# Design review: a nanobody against Gp002

The target was Gp002 from Waedenswilvirus.

Target sequence: MLAFELTQVEIRTEFDFITLQLDLQIIQRKLTALNKQVDYCLIEHDKTGAAKVMRVIEEWQFTYEEQIVILNNLYGNI

Starting nanobody, numbered sequentially along the chain: QVQLVESGGGLVQAGGSLRLSCTASGYPVDELYMAWYRQAPGKERELVAAIINDVTILYADSVKGRFTISRDNTKNTVSLQMDSLKPEDTAVYYCNAKIARTPRRRRGDFWGQGTQVTVSS

A model of the two together, with the target as the first chain:
Amino acid sequence: MLAFELTQVEIRTEFDFITLQLDLQIIQRKLTALNKQVDYCLIEHDKTGAAKVMRVIEEWQFTYEEQIVILNNLYGNI
Amino acid sequence: QVQLVESGGGLVQAGGSLRLSCTASGYPVDELYMAWYRQAPGKERELVAAIINDVTILYADSVKGRFTISRDNTKNTVSLQMDSLKPEDTAVYYCNAKIARTPRRRRGDFWGQGTQVTVSS
């Protein structure tokens, strides 16, 4: 239930809309950085480090999917 | 955890100027999306101006060219310079701050207490 709290955000102004879009960009940039970190761990044969970063990726990937749902609800057809 | 305190409101003659300030505590203003809203008696709250980052600034059509929003990171403050004030600008002005979400933190949405601006004819 808490994971879907963000789907209840009402768009009232252009400010609300733009900031929700920017949140998605922030999440995308974080995922890109984390994937590079996994690549570095794998090159260095750091299995423990790679596994830790992969768990963080899973959390951010779920956050990305939630943000997409929020934006789709706001646009009505995404 | 983010507290916003507005100041700078008051009574001013039409054609005059006021500068509103919103000081944030508990979070750096350069990591916040910041905006000014206003609400006149009997009307719905409306967006006046927003500063999202150094590049993205929004203004309501009714205030473009007269109001300027700015951010001061050293004072942790967002300001609204209001020039060429009209009686129609009379309202309570509210500062709003939003914080981007993370996997462990909900999107933040914080409001100040409001400051009265009254523009007389």
């Amino acid at each position: 239930m808490l994971a879907f709290e963000l789907t209840q955000v009402e768009i009232r102004t252009e400010f609300d809309f733009i900031t929700l879009q920017l949140d998605l960009q922030i999440i995308q940039r974080k995922l890109t950085a984390l994937n590079k970190q996994v690549d570095y761990c794998l090159i260095e044969h750091d299995k423990t480090g790679a596994a830790k970063v992969m768990r963080v990726i899973e959390e951010w990937q779920f956050t990305y999917e939630e943000q997409i749902v929020i934006l789709n609800n706001l646009y009505g057809n995404i | 955890q983010v507290q916003l305190v507005e100041s700078g409101g008051g009574l001013v003659q039409a054609g005059g100027s006021l500068r509103l300030s919103c000081t944030a505590s508990g979070y750096p203003v350069d990591e916040l999306y910041m905006a000014w809203y206003r609400q006149a008696p009997g009307k719905e709250r409306e967006l006046v101006a927003a500063i999202i980052n150094d590049v993205t600034i929004l203004y309501a059509d009714s205030v473009k060219g007269r109001f300027t929003i700015s951010r001061d990171n050293t004072k942790n403050t967002v300001s609204l310079q209001m020039d060429s004030l009209k009686p129609e600008d009379t309202a309570v002005y509210y500062c709003n701050a939003k914080i981007a979400r993370t996997p462990r933190r909900r999107r933040g949405d914080f409001w100040g207490q409001g400051t009265q601006v009254t523009v007389s004819s």

All structures and effects described here were computed rather than measured, and real binding may differ.

## Mutant 1: R101T, P103W, R107I

In the binder's CDR3 loop, Arg101 touched target Leu6 and Thr63 and formed a salt bridge with Glu66. Binder Pro103 lay against target Glu59 and Trp60, and binder Arg107 engaged target Thr19, Leu20 and Asp23. Replacing all three was predicted to weaken binding.

The pose shifted. Thr101 reached target Asp23 and Ile26, Trp103 kept only target Trp60, and Ile107 had no stable partner. Removing positive charge from an acidic surface may have contributed.

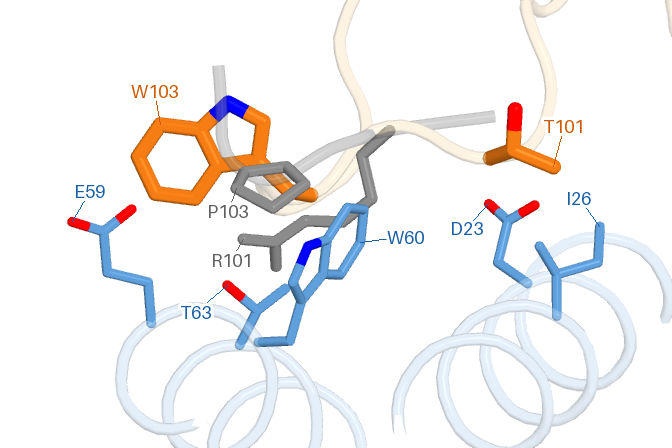
R101T and P103W near target Asp23, Ile26 and Trp60, with the old binder overlaid on the new pose (old side chains gray, new orange, target residues blue). Here and below, any dashes link polar atoms that lie close in one sampled model; the discussion ignores those that don't recur across predictions.

## Mutant 2: K98R, R106P, R107N

Binder Lys98 lay against target Phe15 and Thr19 and paired with Asp16, while binder Arg106 and Arg107 paired with target Glu5 and Asp23. Predicted binding was greatly reduced.

Arg98 kept its salt bridge, but Pro106 and Asn107 made little contact, and binder Tyr37 left target Thr13 and Phe15. The combined loss of charge pairs and framework packing probably outweighed new contacts with target Gln8.

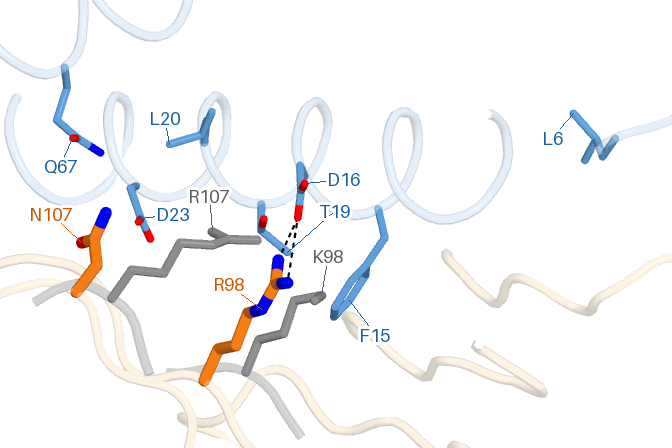
K98R and R107N near target Phe15, Asp16 and Asp23.

## Mutant 3: Y33F, A50P, R101F

Tyr33 in CDR1 covered target Phe15, Thr19 and Leu22 and hydrogen-bonded to Asp23. Binder Ala50 also touched target Phe15, and Arg101 paired with target Glu66. The mutant was expected to be a much weaker binder.

No reliable pose emerged. Phenylalanine offers neither tyrosine's hydroxyl nor arginine's charge, and proline may have distorted the strand facing Phe15.

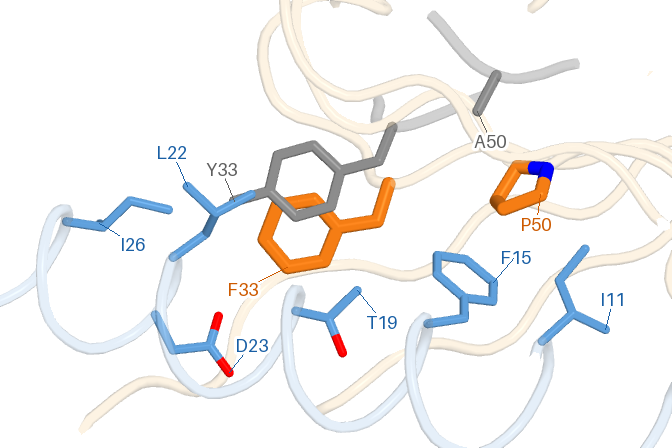
Y33F and A50P with target Phe15, Thr19 and Asp23.

## Mutant 4: R101S, R104T, R107K

These binder arginines formed salt bridges with target Glu66, Glu59 and Asp23, respectively. Exchanging them reduced predicted binding.

Ser101 hydrogen-bonded to target Gln67, while Thr104 and Lys107 found no lasting partner. The short, neutral side chains probably could not substitute for charge pairing with the glutamates.

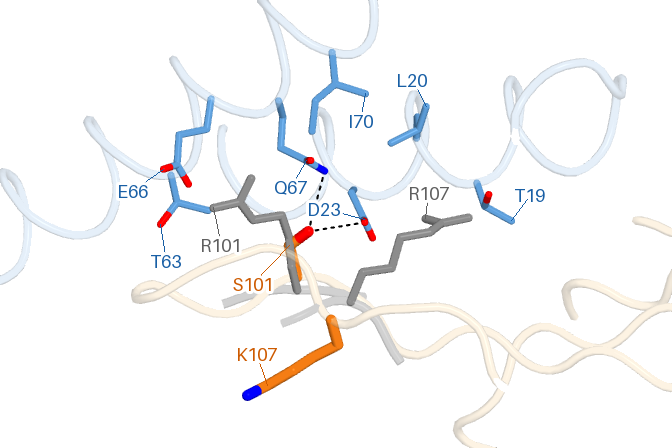
R101S and R107K near target Asp23, Glu66 and Gln67.

## Mutant 5: K98R, R107T

Binder Lys98 and Arg107 both touched target Thr19 and paired with target Asp16 and Asp23, respectively. The two mutations were predicted to weaken binding.

Arg98 retained target Asp16 and hydrogen-bonded to Thr19, but Thr107 only grazed target Asp23. Binder Tyr37 and Leu47 lost target Thr13, suggesting that the loop changes had unsettled the framework's fit.

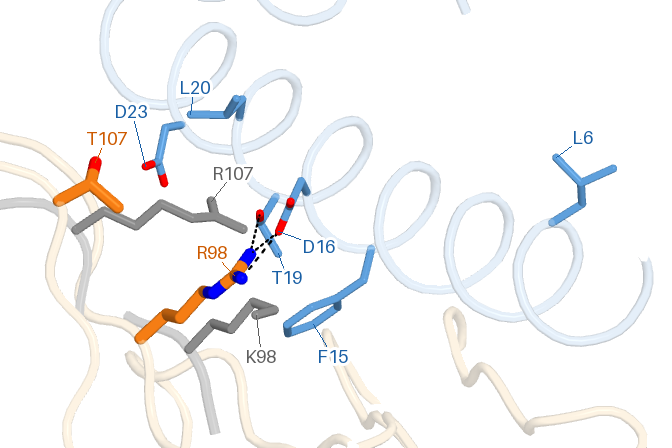
K98R and R107T near target Asp16, Thr19 and Asp23.

## Mutant 6: Y33W, I52F, R101Y

Binder Tyr33 and Ile52 shared target Phe15, Thr19 and Leu22, with Ile52 also reaching target Ile18. Arg101 paired with target Glu66. With the new aromatic residues, predicted binding fell sharply.

The binder could not be placed confidently. Larger rings may have crowded the target helix, and Tyr101 could not supply a salt bridge.

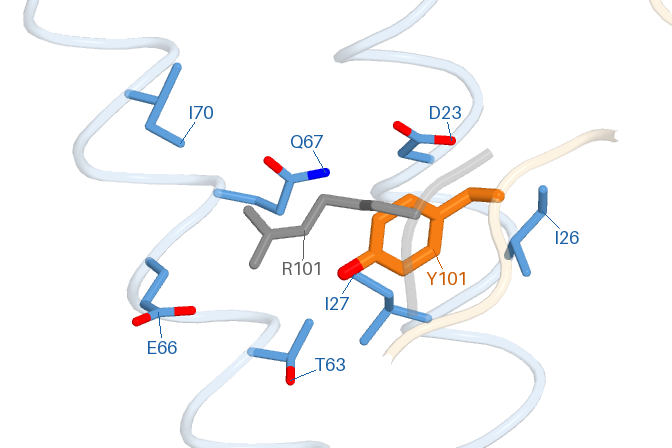
R101Y with target Asp23, Thr63 and Glu66.

## Mutant 7: A35E, L58R, R107G

Ala35 in CDR1 touched target Phe15, Leu58 in CDR2 covered target Glu14, Phe15 and Ile18, and binder Arg107 paired with target Asp23. This combination was predicted to weaken binding greatly.

Its pose was too uncertain to assign contacts. Placing charges around the hydrophobic Phe15 ring was a plausible cause, since charged groups are costly to remove from water.

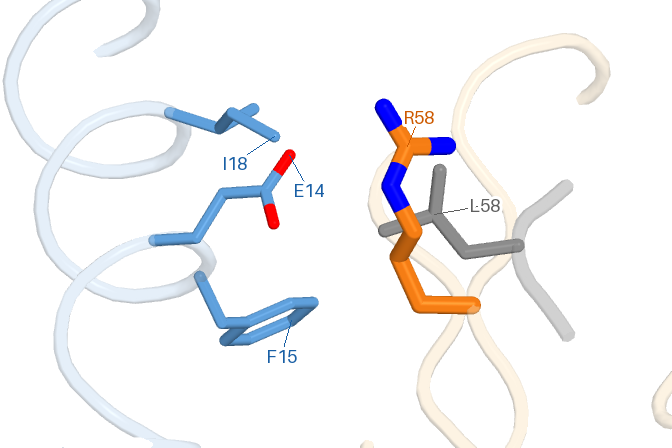
L58R with target Glu14, Phe15 and Ile18.

## Mutant 8: L58F, R106H, R107L

Binder Leu58 rested on target Glu14, Phe15 and Ile18, while the two arginines paired with target Glu5 and Asp23. The result was expected to be a far weaker binder.

No dependable pose was found. Lost charge attraction or a poorly fitting ring at position 58 could have been responsible.

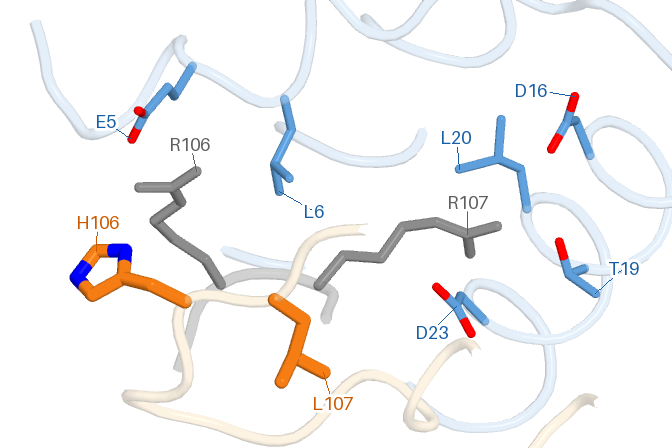
R107L and R106H, overlaid on the earlier design's pose, with target Glu5, Thr19 and Asp23.

## Mutant 9: L58M, N96S, R101K

Binder Leu58 spanned target Glu14, Phe15 and Ile18. In CDR3, Asn96 brushed target Phe15 and Arg101 met target Leu6, Thr63 and Glu66. Predicted binding was reduced.

Lys101 preserved the salt bridge, but Met58 lost target Ile18, Ser96 made no stable contact, and binder Tyr37 disengaged. Even these conservative changes seemed to loosen the packing around Phe15.

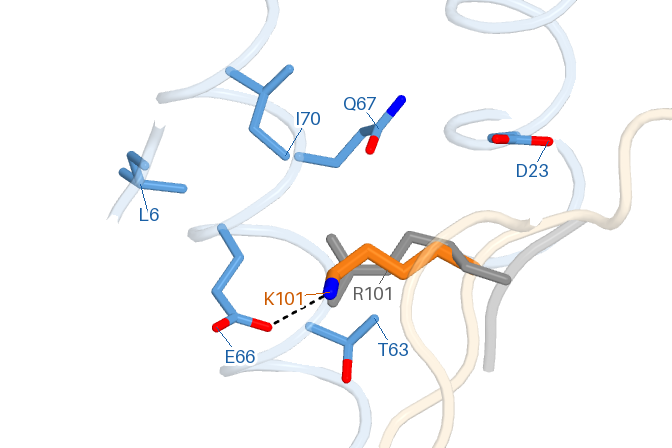
R101K near target Leu6, Thr63 and Glu66.

## Mutant 10: A35L, L58A, P103F

Binder Ala35 and Leu58 both contacted target Phe15, and binder Pro103 sat against target Glu59 and Trp60. The mutations greatly reduced predicted binding.

The model gave no trustworthy pose. Leu35 may have crowded Phe15 while Ala58 withdrew hydrophobic cover, although the effect of Phe103 could not be separated from theirs.

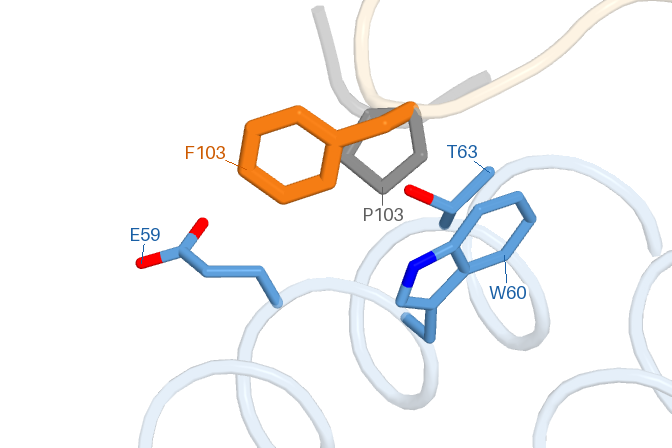
P103F with target Glu59, Trp60 and Thr63.

## Mutant 11: K98V, P103H, R106H

Binder Lys98 and Arg106 paired with target Asp16 and Glu5, while Pro103 touched target Glu59 and Trp60. This mutant was expected to be a weaker binder.

In a shifted pose, Val98 kept only target Phe15, His103 skimmed target Trp60, and His106 had no regular partner. The missing salt bridges and looser hold on Trp60 were likely contributors.

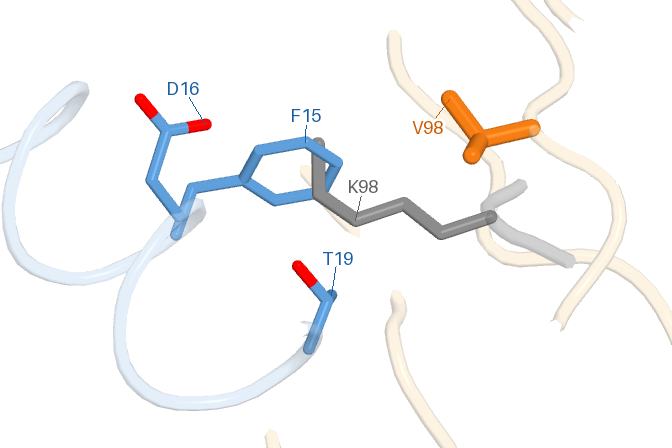
K98V near target Phe15, Asp16 and Thr19.

## Mutant 12: A100P, R105N, G108E

In CDR3, Ala100 lightly touched target Asp23 and Ile26, while Arg105 and Gly108 of the same loop made no persistent contact. Predicted binding improved, and this mutant replaced the starting design as the running best.

The new residues hardly touched the target. However, binder Tyr33 and Arg101 gained packing against target Asp23, and the Arg101 backbone hydrogen-bonded to it. Proline may have stiffened the loop in a useful shape, but no mutation was tested alone.

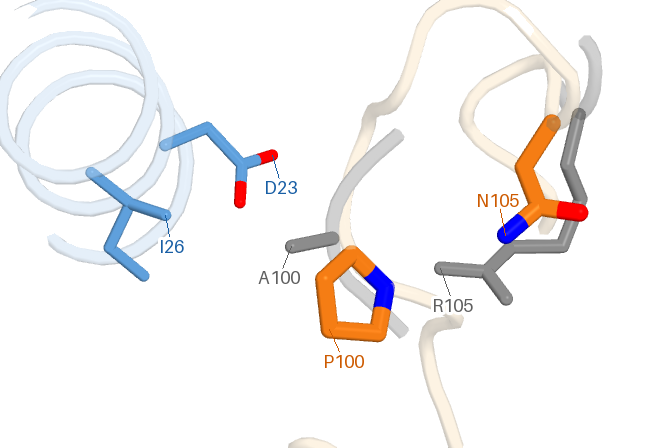
A100P and R105N with target Asp23 and Ile26.

## Mutant 13: K98R, R101D, P103E

Binder Lys98 paired with target Asp16, Arg101 engaged target Asp23, Thr63 and Glu66, and binder Pro103 met target Glu59 and Trp60. Against the new running best, predicted binding was much reduced.

The pose was unresolved. The added carboxylates were probably repelled by the acidic surface that this loop had faced.

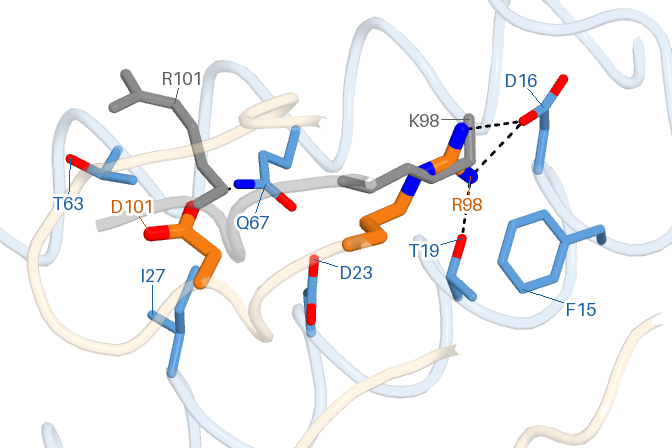
R101D and K98R with target Asp16, Asp23 and Thr63.

## Mutant 14: P100T, T102K

Binder Pro100 grazed target Asp23, and Thr102 leaned on target Trp60. Changing both was predicted to weaken binding substantially.

Thr100 and Lys102 kept those contacts, and binder Arg101 added a hydrogen bond to target Gln67. The contacts did not explain the decline, though lost loop rigidity was one possibility.

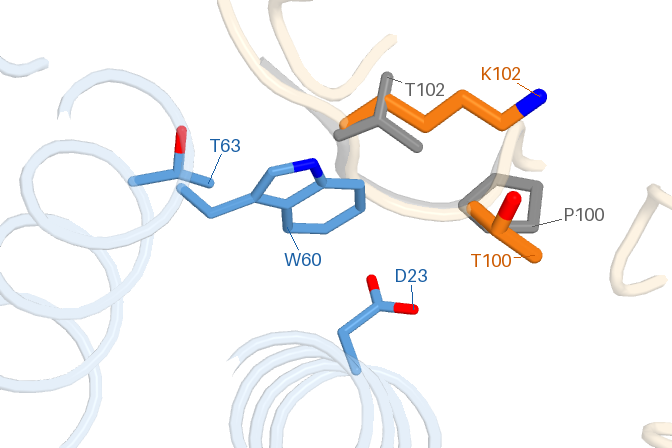
T102K and P100T near target Asp23, Trp60 and Thr63.

## Mutant 15: A35N, R101K

Binder Ala35 touched target Phe15, while Arg101 engaged target Asp23, Thr63 and Glu66. The mutant was expected to bind more weakly.

Asn35 still touched Phe15, but Lys101 lacked the Glu66 salt bridge. Binder Tyr37 traded target Thr13 and Phe15 for Arg12. Either the lost charge pair or a polar group beside Phe15 could have accounted for the result.

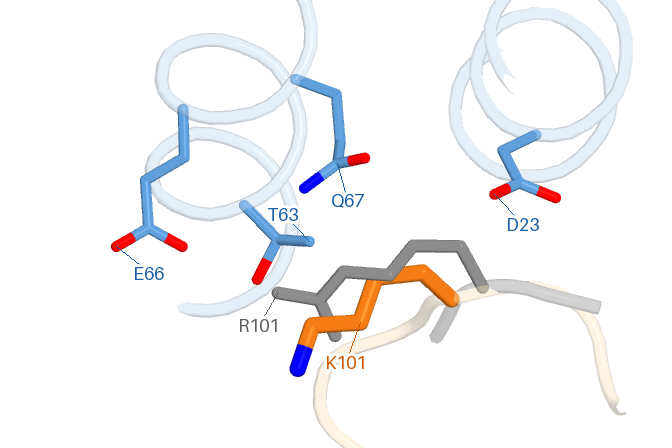
R101K near target Asp23, Glu66 and Gln67.

## Mutant 16: I52A, T102P

Ile52 in CDR2 covered target Phe15, Ile18 and Thr19, and Thr102 in CDR3 touched target Trp60. Predicted binding dropped steeply.

Ala52 merely brushed target Leu22, and Pro102 made no lasting contact. Binder Arg101 lost its salt bridge, and Pro103 left target Glu59 and Trp60. Alanine probably left a hydrophobic gap, while proline may have bent the loop away.

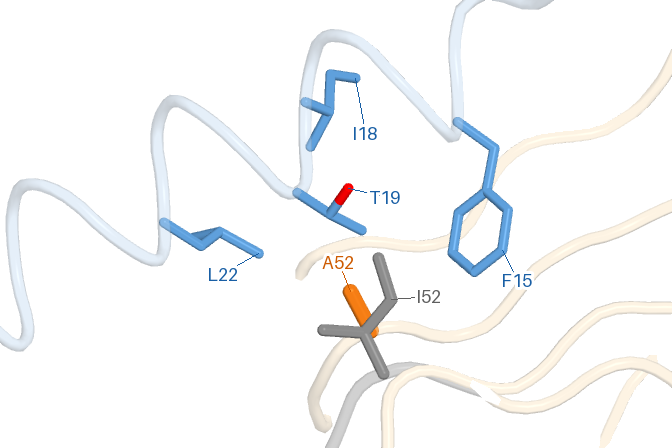
I52A near target Phe15, Ile18, Thr19 and Leu22.

## Mutant 17: T56I, R107T

Thr56 in CDR2 had no stable partner. Binder Arg107 hydrogen-bonded to target Thr19 and the Asp16 backbone, touched Leu20 and paired with Asp23. The mutations were predicted to strengthen binding, and both entered the running best.

Ile56 only grazed target Ile18, as Thr107 did target Ile70, so the contacts offered little explanation. Isoleucine may have extended the hydrophobic patch. Despite its many interactions, Arg107 appeared dispensable in this background.

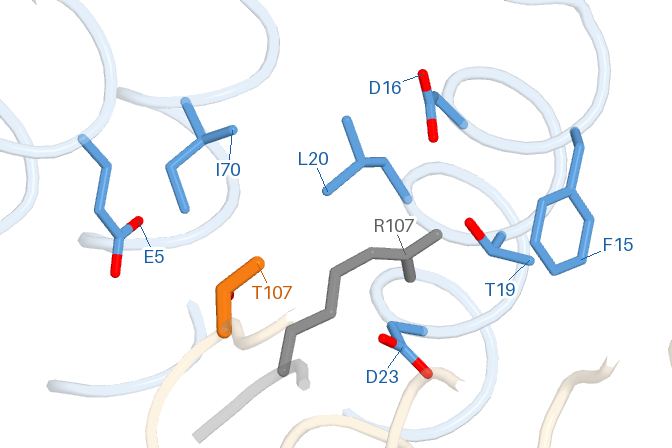
R107T with target Asp16, Thr19, Asp23 and Ile70.

## Mutant 18: P28T, K98R

Pro28 in CDR1 made no regular contact, while binder Lys98 touched target Phe15 and Thr19 and paired with Asp16. Predicted binding was essentially unchanged, and the running best was kept.

Thr28 stayed out of contact. Arg98 preserved the Phe15 packing and Asp16 salt bridge and hydrogen-bonded to Thr19, suggesting that either long, positive side chain could serve here.

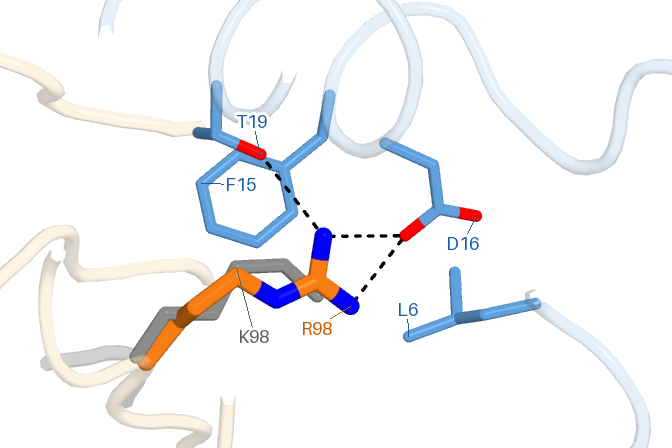
K98R near target Phe15, Asp16 and Thr19.

## Mutant 19: K98R, I99P, R104E

Binder Lys98 engaged target Phe15, Asp16 and Thr19. Its neighbor Ile99 had no consistent partner, and Arg104 by then only brushed target Glu59. This set was predicted to weaken binding.

The pose moved, with Arg98 pairing with target Asp23 and Glu104 touching target Trp60. Binder Tyr33 and Ala35 lost target Phe15. Since K98R had been tolerated in mutant 18, the proline or the charge reversal was the likelier cause.

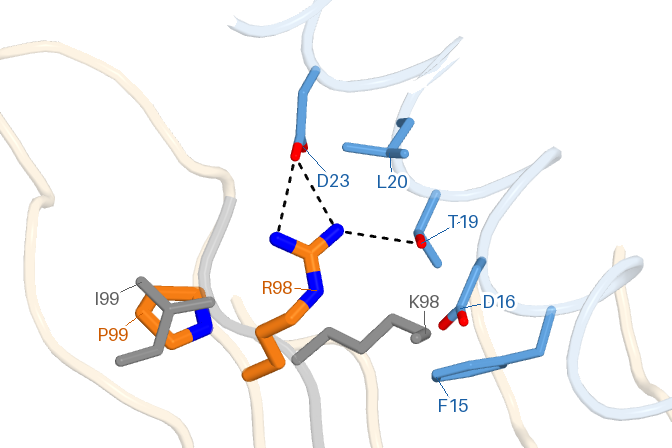
K98R and I99P with target Phe15, Asp16 and Asp23.

## The final design

Mutant 17 was the overall best, carrying T56I, A100P, R105N, R107T and G108E. It was expected to be a stronger binder than the starting design, and its interface was predicted with moderate confidence.

Final sequence: QVQLVESGGGLVQAGGSLRLSCTASGYPVDELYMAWYRQAPGKERELVAAIINDVIILYADSVKGRFTISRDNTKNTVSLQMDSLKPEDTAVYYCNAKIPRTPRNRTEDFWGQGTQVTVSS

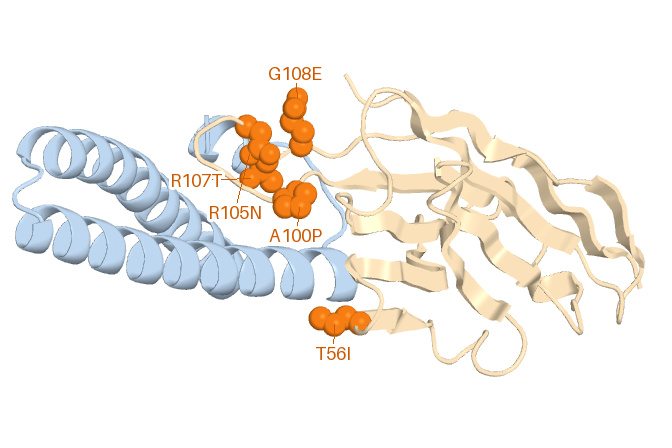
The final complex, with the target pale blue, the binder pale orange and side chains that differ from the start as orange spheres.

## What the predictions favored

Because mutations always came in groups, preferences at single positions remain inferences. The predictions favored a close, uncharged fit around target Phe15. The binder supplied small alanines at 35 and 50, aliphatic Leu47, Ile52 and Leu58, and tyrosines at 33 and 37 that also hydrogen-bonded to target Asp23 and Thr13.

In CDR3, they favored lysine or arginine at 98 for target Asp16, arginine at 101 for target Glu66, and compact Thr102 and Pro103 against target Trp60. Improvements came from combinations that preserved this core, one including proline at 100 and the other isoleucine at 56. The arginines at 105 and 107 were replaceable in those combinations.

The predictions argued against adding bulk or charge around target Phe15, trimming binder Ile52 or Leu58 to alanine, placing acidic residues at binder positions 101, 103 or 104, and introducing proline at 99 or 102.